# Substitutions at the interface of a minibinder and a Single Cache domain-containing protein

The starting design is a 64-residue minibinder that lays three β-strands against its target, a Single Cache domain-containing protein from Oxalobacteraceae.

Target sequence, possibly one domain of the protein: MKRLMPWMLAMVLGSVTMLAGAQDYERGTADEAVALVKKAIAYYKQHGRDKVAAEVNLRTPLLREKDLYVFIMPLDEGPVIAHGGNAKLVGKRLYDLRDVDGVGFMQKFRDVANSKDGKGWVDYRWPNSLSGKIEPKSTYVERVGDLYFASGIYKPVR

Starting binder sequence: QEGIEIILANKEGDVLFAIVKYKGISYVFFIPDDDDDDDDDDDDEDELKEKAYKFAEEYYRKRQ

All structures and binding effects described here are predicted by computation, and none is measured.

On the binder's first strand, Leu8 meets target Lys88 and Leu89, and Asn10 hydrogen-bonds to target Asn86. On the second, Phe17 and Ile19 cover a hydrophobic surface formed by target Leu89, Leu94, Leu97 and Trp126. The third runs beside a target loop, with a main-chain hydrogen bond between binder Ser26 and target Arg98. Each candidate below carries substitutions in the binder and is compared with its parent, the best design up to that point.

## The face of the binder's sheet

Candidate 1 combines p.Glu12Tyr and p.Ile25Thr. In the parent, Glu12 grazes target Gly85 and Asn86, and Ile25 rests against target Arg98. The candidate ranks about the same and is not kept. Tyr12 sits more firmly against the same target residues, while Thr25 has no lasting contact, so a gain and a loss may cancel.

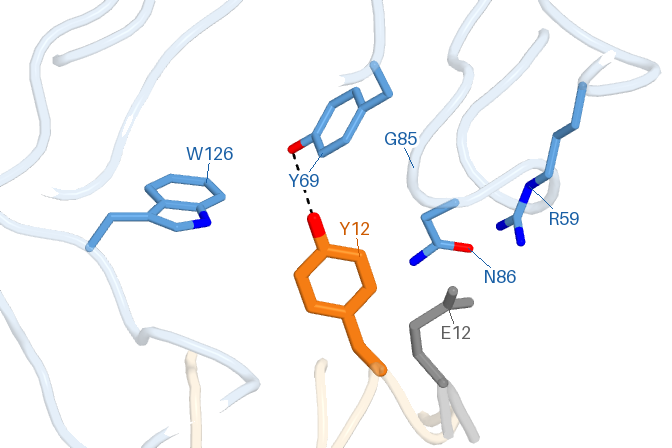
The p.Glu12Tyr site, with the old side chain in gray, the new one in orange and target residues, including Gly85 and Asn86, in blue. Each close-up shows one of several predicted models, with close polar atoms joined by dashes; a bond that most other predictions lack is treated as absent in the text.

Candidate 2 carries p.Phe17Leu, p.Ile19Leu and p.Tyr27Phe. Binder Phe17 contacts target Leu89 and Trp126, Ile19 contacts target Leu94 and Leu97, and Tyr27 lies against target Arg98. This is a poorer predicted binder, and it cannot be placed reliably on the target. Conservative changes may still spoil a hydrophobic fit, although their separate effects are unresolved here.

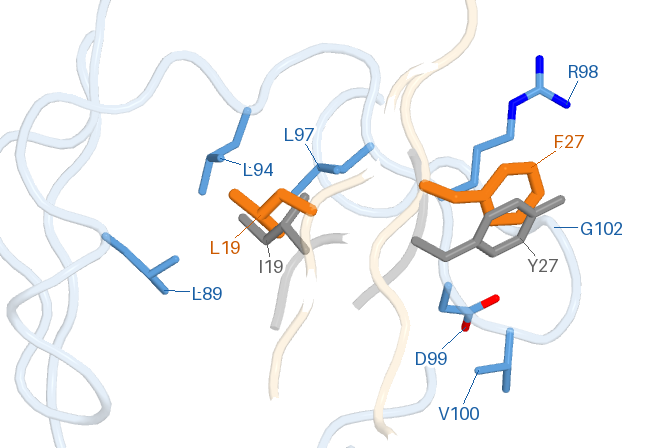
The p.Tyr27Phe and p.Ile19Leu sites with target Leu94, Leu97 and Arg98.

Candidate 3 introduces p.Val28Ala, p.Phe29Tyr and p.Phe30Tyr. Binder Val28 touches target Leu97, Trp126 and Pro127, Phe29 has no consistent partner, and Phe30 spans target Pro127 to Ser129. The ranking is essentially unchanged, so the parent stays. Ala28 loses target Leu97, whereas Tyr30 adds target Gly132 and Lys133 and hydrogen-bonds to the backbone of target Ser129. Extra contacts evidently need not improve the prediction.

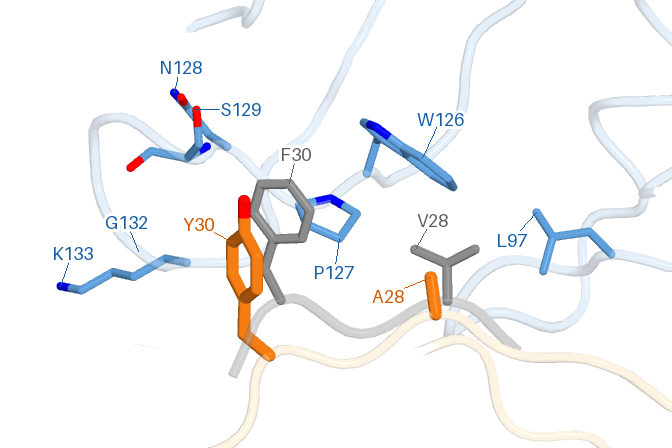
The p.Phe30Tyr and p.Val28Ala sites with target Trp126, Pro127 and Ser129.

In candidate 4, p.Phe17Ile replaces the ring facing target Leu89 and Trp126, while p.Phe29Leu and p.Pro32Asn alter residues without stable target contacts. It ranks worse, and its binding mode is uncertain. Loss of the aromatic ring is a plausible cause, though the other substitutions could affect the binder's fold.

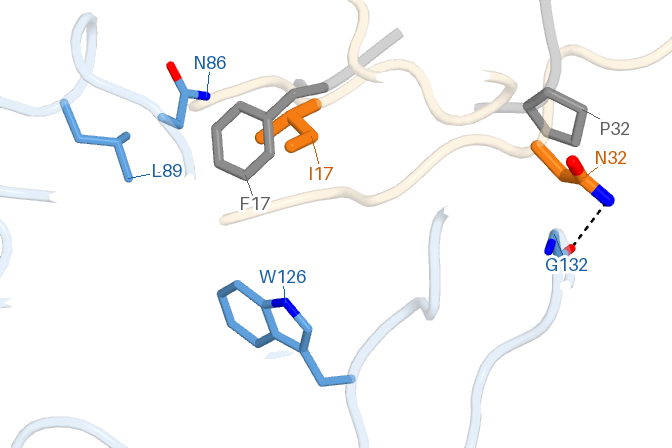
The p.Phe17Ile and p.Pro32Asn sites with target Leu89, Trp126 and Gly132.

Candidate 5 brings together p.Asn10Val, p.Glu12Asn and p.Val28Ser. Binder Asn10 hydrogen-bonds to target Asn86, Glu12 skims the same residue, and Val28 meets target Leu97, Trp126 and Pro127. The result is a poorer predicted binder with no dependable placement. Valine cannot form a side-chain hydrogen bond and serine brings a hydroxyl to a nonpolar patch, so either may contribute.

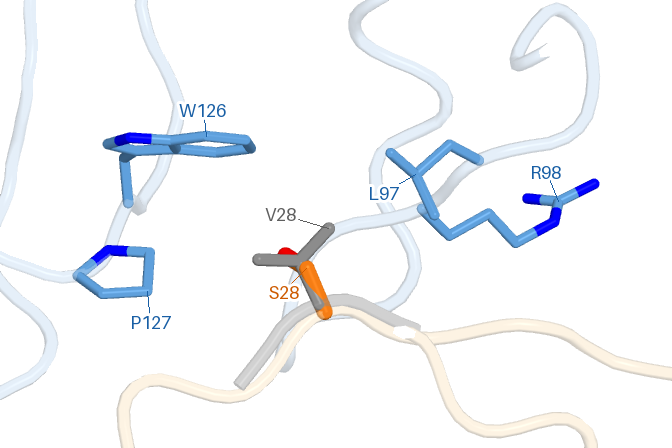
The p.Val28Ser site, overlaid on the parent's pose, with target Leu97, Trp126 and Pro127.

## The third strand and the target loop around Arg98

Candidate 6 contains only p.Tyr27Phe, at a ring that leans on target Arg98. It ranks level with the parent, which remains the starting design. Phe27 keeps that contact and also reaches target Val100. The hydroxyl therefore seems dispensable, which points to the second-strand substitutions as the likelier problem in candidate 2.

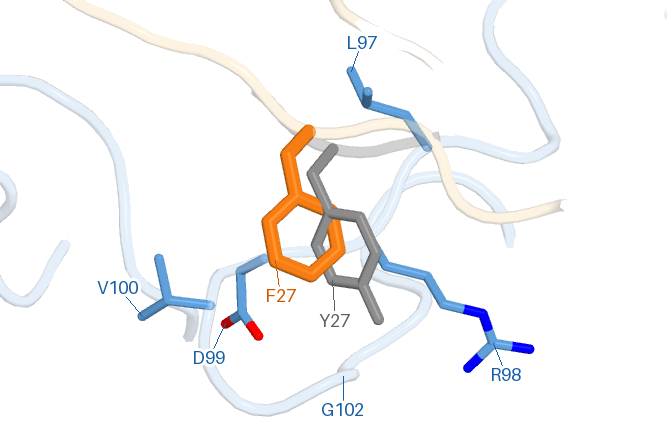
The p.Tyr27Phe site with target Arg98 and Val100.

Candidate 7 carries p.Glu12Leu, p.Tyr27Arg and p.Phe30Asp. Beforehand, binder Glu12 brushes target Gly85 and Asn86, Tyr27 contacts target Arg98, and Phe30 covers target Pro127 to Ser129. The candidate ranks better and becomes the parent.

Leu12 now meets target Pro127, Ser129 and Gly132, Arg27 hydrogen-bonds to the backbone of target Val100, and Asp30 touches target Ile134. Elsewhere the binder gains contacts with target Lys92, Asp96 and Asp99, while Asn10 loses its bond to target Asn86 and Phe17 leaves target Leu89. Such widespread change suggests that the sheet settles differently, and no single substitution can take the credit.

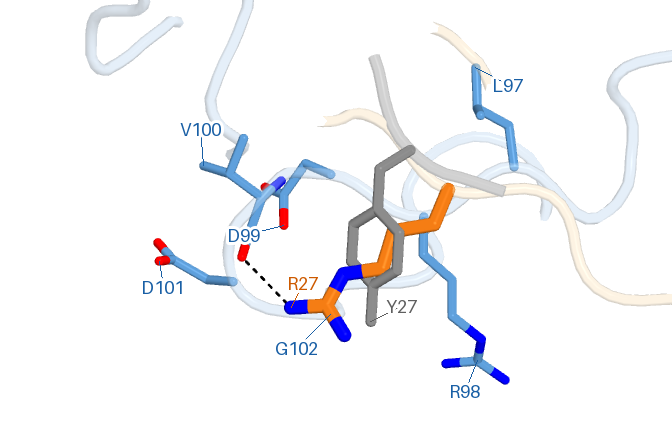
The p.Tyr27Arg site with the target loop from Leu97 to Gly102.

Candidate 8 combines p.Phe17Asn, p.Ile19Thr and p.Ile25Thr. In this parent, Phe17 lies against target Trp126 and Pro127, Ile19 against target Leu94 and Leu97, and Ile25 only lightly against target Asp96 and Arg98. It ranks far worse and yields no trustworthy complex. Small polar side chains at positions 17 and 19 probably cover the target's hydrophobic surface poorly.

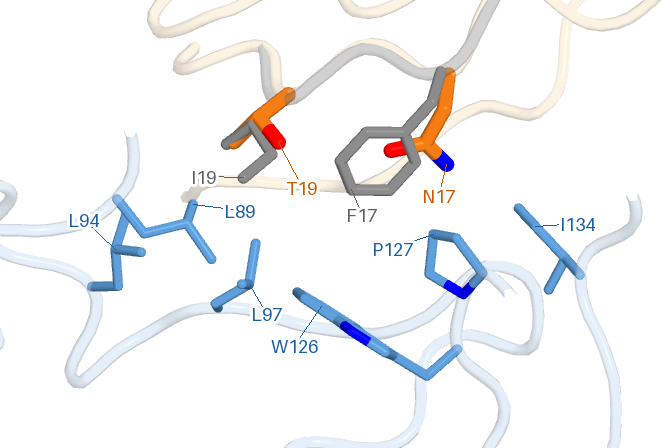
The p.Phe17Asn and p.Ile19Thr sites, overlaid on the parent's pose, with target Leu94, Leu97 and Trp126.

Candidate 9 makes the single substitution p.Ser26Thr. Binder Ser26 hydrogen-bonds to target Asp96, touches target Leu97 and pairs with the main chain of target Arg98. This is a better predicted binder and is carried forward. Thr26 retains the contacts with target Leu97 and Arg98, although bonding to target Asp96 is absent from this model. The contacts do not explain the gain, but threonine's preference for β-strands may steady the backbone pairing.

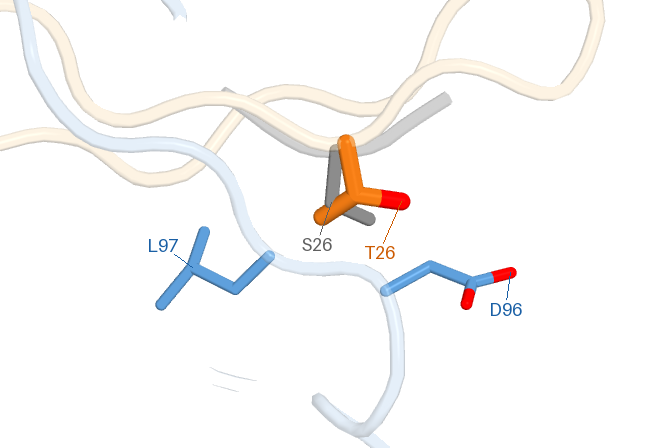
The p.Ser26Thr site with target Asp96 and Leu97.

Candidate 10 introduces p.Asn10Gln, p.Arg27Ser and p.Asp30Ser. Binder Asn10 is now only marginally in contact with target Asn86 and Lys88, Arg27 bonds to the backbone of target Val100, and Asp30 meets target Ile134. The candidate ranks worse. Gln10 hydrogen-bonds to target Asn86 and Ser30 keeps target Ile134, but Ser27 lacks arginine's hydrogen bond, and binder Val28 loses target Asp99 and Val100. A looser hold on this loop is the likely cost.

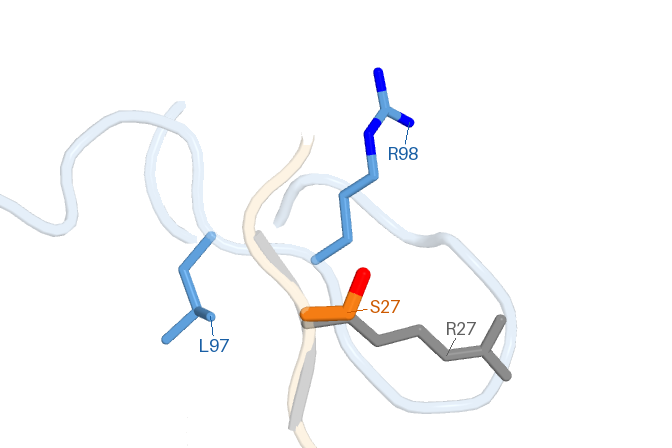
The p.Arg27Ser site, with the parent overlaid on the new pose, beside target Leu97 and Arg98.

Candidate 11 pairs p.Asn10Gln with p.Val28Ala. Binder Asn10 scarcely reaches target Asn86 and Lys88, while Val28 contacts target Leu97, Asp99 and Val100 and shares a main-chain hydrogen bond with target Arg98. It ranks better, and both substitutions pass to the new parent. Gln10 bonds to target Asn86, Ala28 keeps the main-chain bond and target Asp99, and binder Leu12 and Phe17 gain target Ile134. The longer amide may bridge a gap while alanine lets the sheet settle closer, but neither substitution is tested alone.

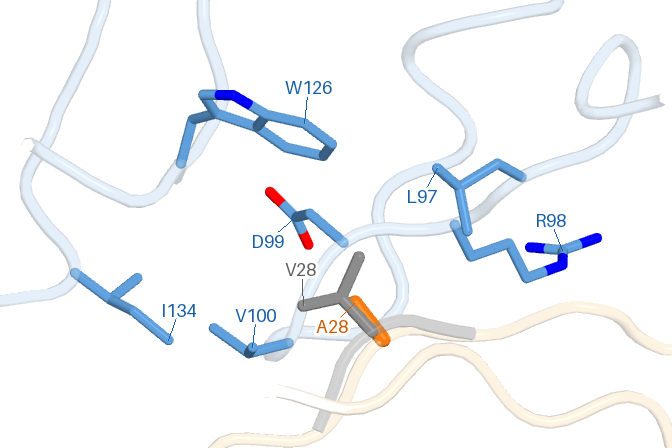
The p.Val28Ala site with target Leu97, Arg98, Asp99 and Val100.

## The center of the interface and its margins

Candidate 12 isolates p.Ile19Leu, at the side chain facing target Leu94 and Leu97. It is a poorer predicted binder. Leu19 touches the same residues, so the contacts offer no explanation. The β-branched isoleucine may fit this surface or support the strand better than its isomer does.

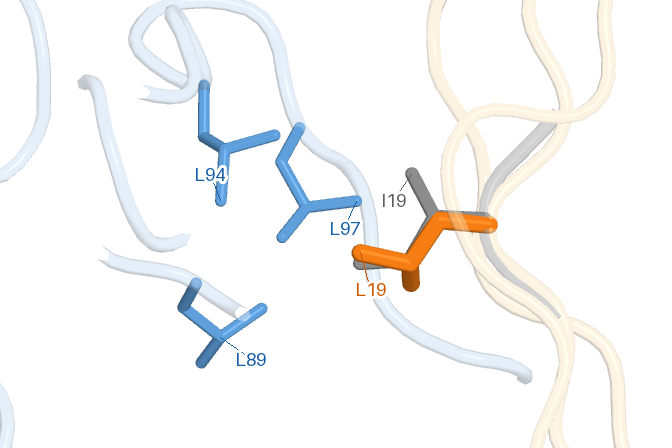
The p.Ile19Leu site with target Leu89, Leu94 and Leu97.

In candidate 13, p.Phe29Tyr adds a hydroxyl to a ring that just grazes target Val100. The ranking hardly moves, and the parent is retained. Tyr29 remains equally peripheral, which probably accounts for the tolerance. Binder Asp30 loses contact with target Val100 at no evident cost.

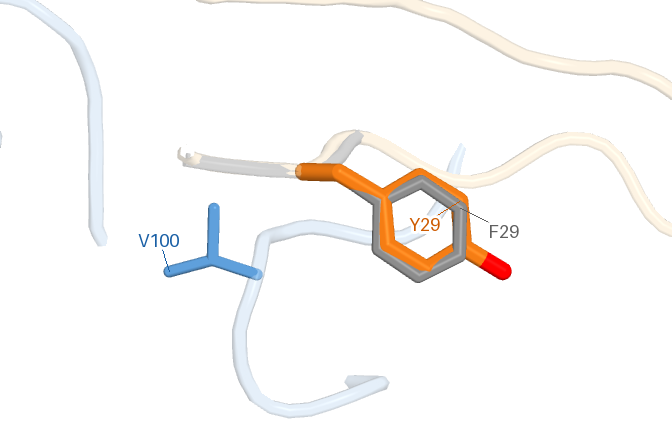
The p.Phe29Tyr site with target Val100.

Candidate 14 carries p.Ile31Val in the third strand and p.Glu47Gln in the helix, where neither original residue consistently meets the target. It ranks on a par with the parent and is not adopted. The new side chains also stay clear. Binder Asp14 gains a main-chain bond to target Gly132 and a salt bridge to target Lys133, while Leu12 withdraws from that segment, possibly an even exchange.

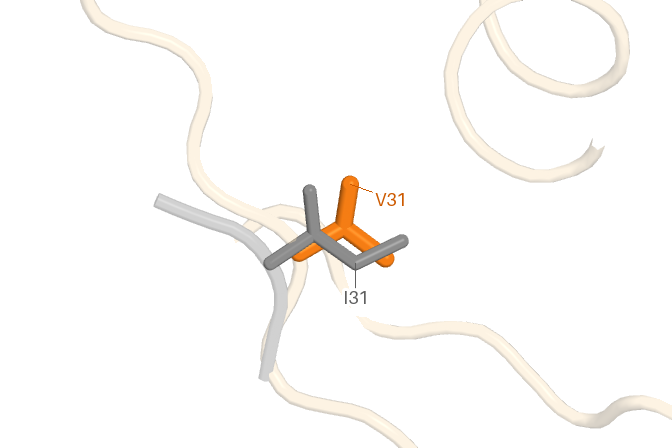
The p.Ile31Val site, with no target residue near enough to be drawn.

Candidate 15 combines p.Phe17Leu, p.Arg27Pro and p.Asp30Arg. Binder Phe17 contacts target Trp126, Pro127 and Ile134, Arg27 engages target Arg98 and Val100, and Asp30 touches target Val100 and Ile134. This is a far poorer predicted binder, with no reliably modelled orientation. Proline may distort the strand where it pairs with the target loop, and the lost ring and reversed charge could add to the damage.

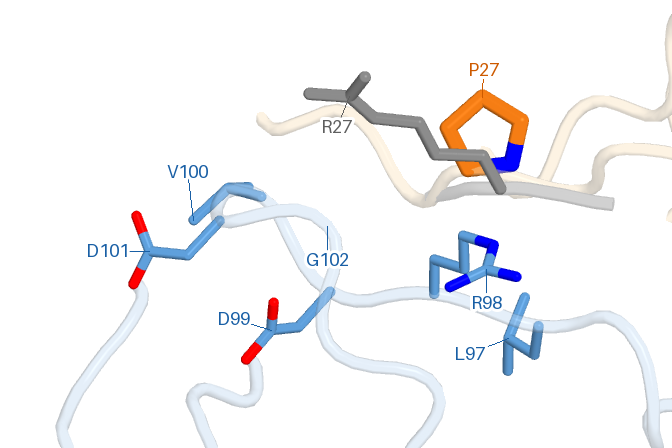
The p.Arg27Pro site with the target loop from Leu97 to Gly102.

Candidate 16 introduces p.Phe29Tyr, p.Asp44Thr and p.Tyr60Phe. Binder Phe29 brushes target Val100, whereas Asp44 in a binder loop and Tyr60 in its helix have no persistent target partners. The rank is comparable, leaving the parent in place. All three positions remain peripheral, which may explain their small influence. A new salt bridge between binder Glu45 and target Lys88 brings no apparent net benefit.

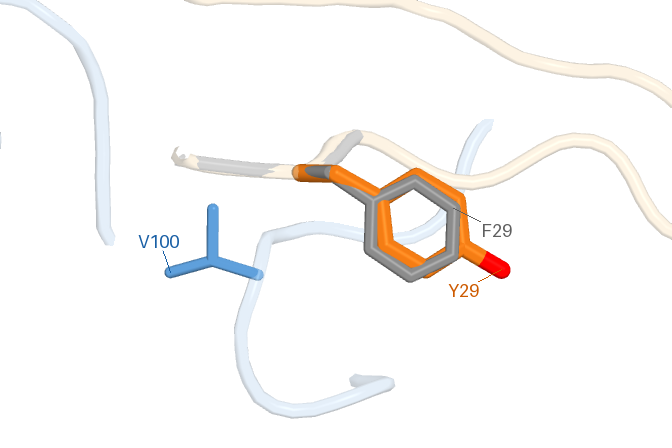
The p.Phe29Tyr site in this combination, beside target Val100.

Candidate 17 carries p.Thr26Tyr, p.Arg27Phe and p.Asp30Tyr. In this parent, Thr26 hydrogen-bonds to target Asp96 and Arg98 and touches target Leu97, Arg27 bonds to the backbone of target Val100, and Asp30 meets target Val100 and Ile134. It ranks far worse, and no credible arrangement emerges. Because binder Phe27 and Tyr30 are tolerated in earlier candidates, crowding by Tyr26 is a reasonable suspect. However, the parent has since changed, and losing Arg27 or Asp30 may also matter.

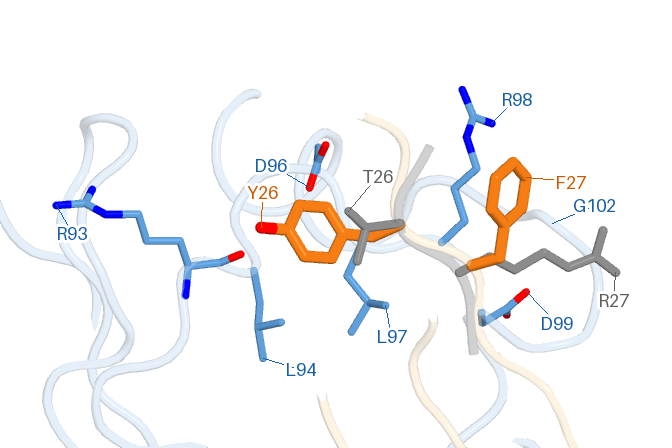
The p.Thr26Tyr and p.Arg27Phe sites, overlaid on the parent's pose, with target Asp96, Leu97 and Arg98.

Candidate 18 contains p.Ile31Val alone, at a position with no sustained target contact. It ranks about the same and does not replace the parent. Val31 stays off the interface, and binder Asp14 again takes over from Leu12 at target Gly132 and Lys133. The similar exchange in candidate 14 thus appears not to need the helix substitution.

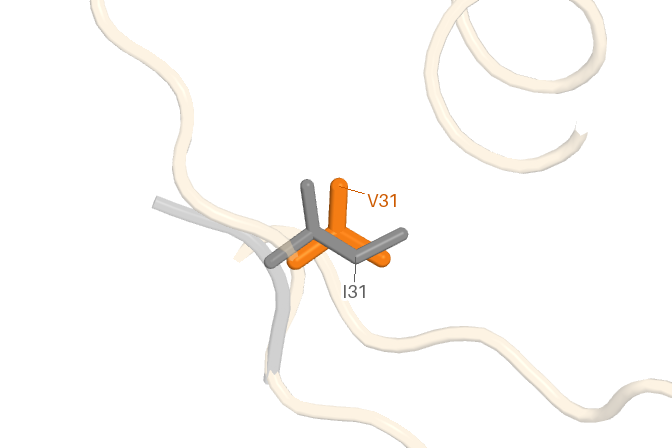
The lone p.Ile31Val substitution, with no target residue close enough to show.

## The interface as a whole

The best design is candidate 11, which ranks far better than the starting design and has a confidently predicted interface. It carries p.Asn10Gln, p.Glu12Leu, p.Ser26Thr, p.Tyr27Arg, p.Val28Ala and p.Phe30Asp.

Final binder sequence: QEGIEIILAQKLGDVLFAIVKYKGITRAFDIPDDDDDDDDDDDDEDELKEKAYKFAEEYYRKRQ

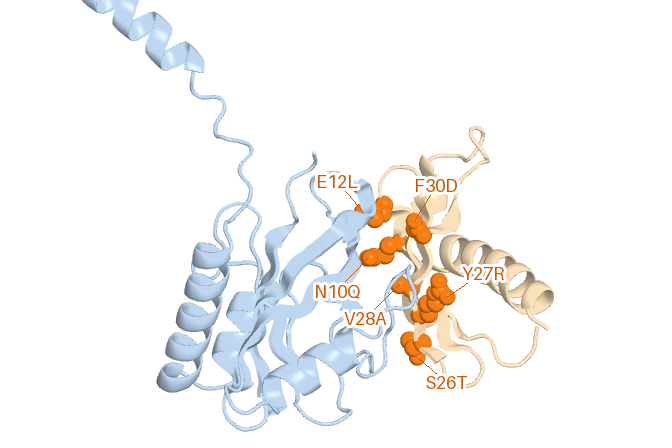
The final complex, with the target in pale blue, the binder in pale orange and side chains that differ from the start as orange spheres.

The predictions favor a hydrophobic center on the binder's second strand, with an aromatic Phe17 against target Trp126, Pro127 and Ile134, and a β-branched Ile19 against target Leu94 and Leu97. Beside it, they favor a third strand whose positions 26 and 28 pair with the main chain of target Arg98. Threonine is preferred to serine at 26, the only gain traced to a single substitution, and a small alanine suffices at 28.

Other preferences rest on combined substitutions. These are a long hydrogen-bond donor, Arg27, for the backbone of target Val100, an amide, Gln10, for target Asn86, and nonpolar Leu12 and compact Asp30 near target Ile134.

The predictions disfavor leucine at binder position 19, as well as combinations that remove the ring at 17, make the center polar, replace Arg27 with serine or proline, or fill positions 26, 27 and 30 with aromatic rings. Conservative changes at 29 and 31, and those sampled in the binder's loop and helix, leave predicted binding about where it is.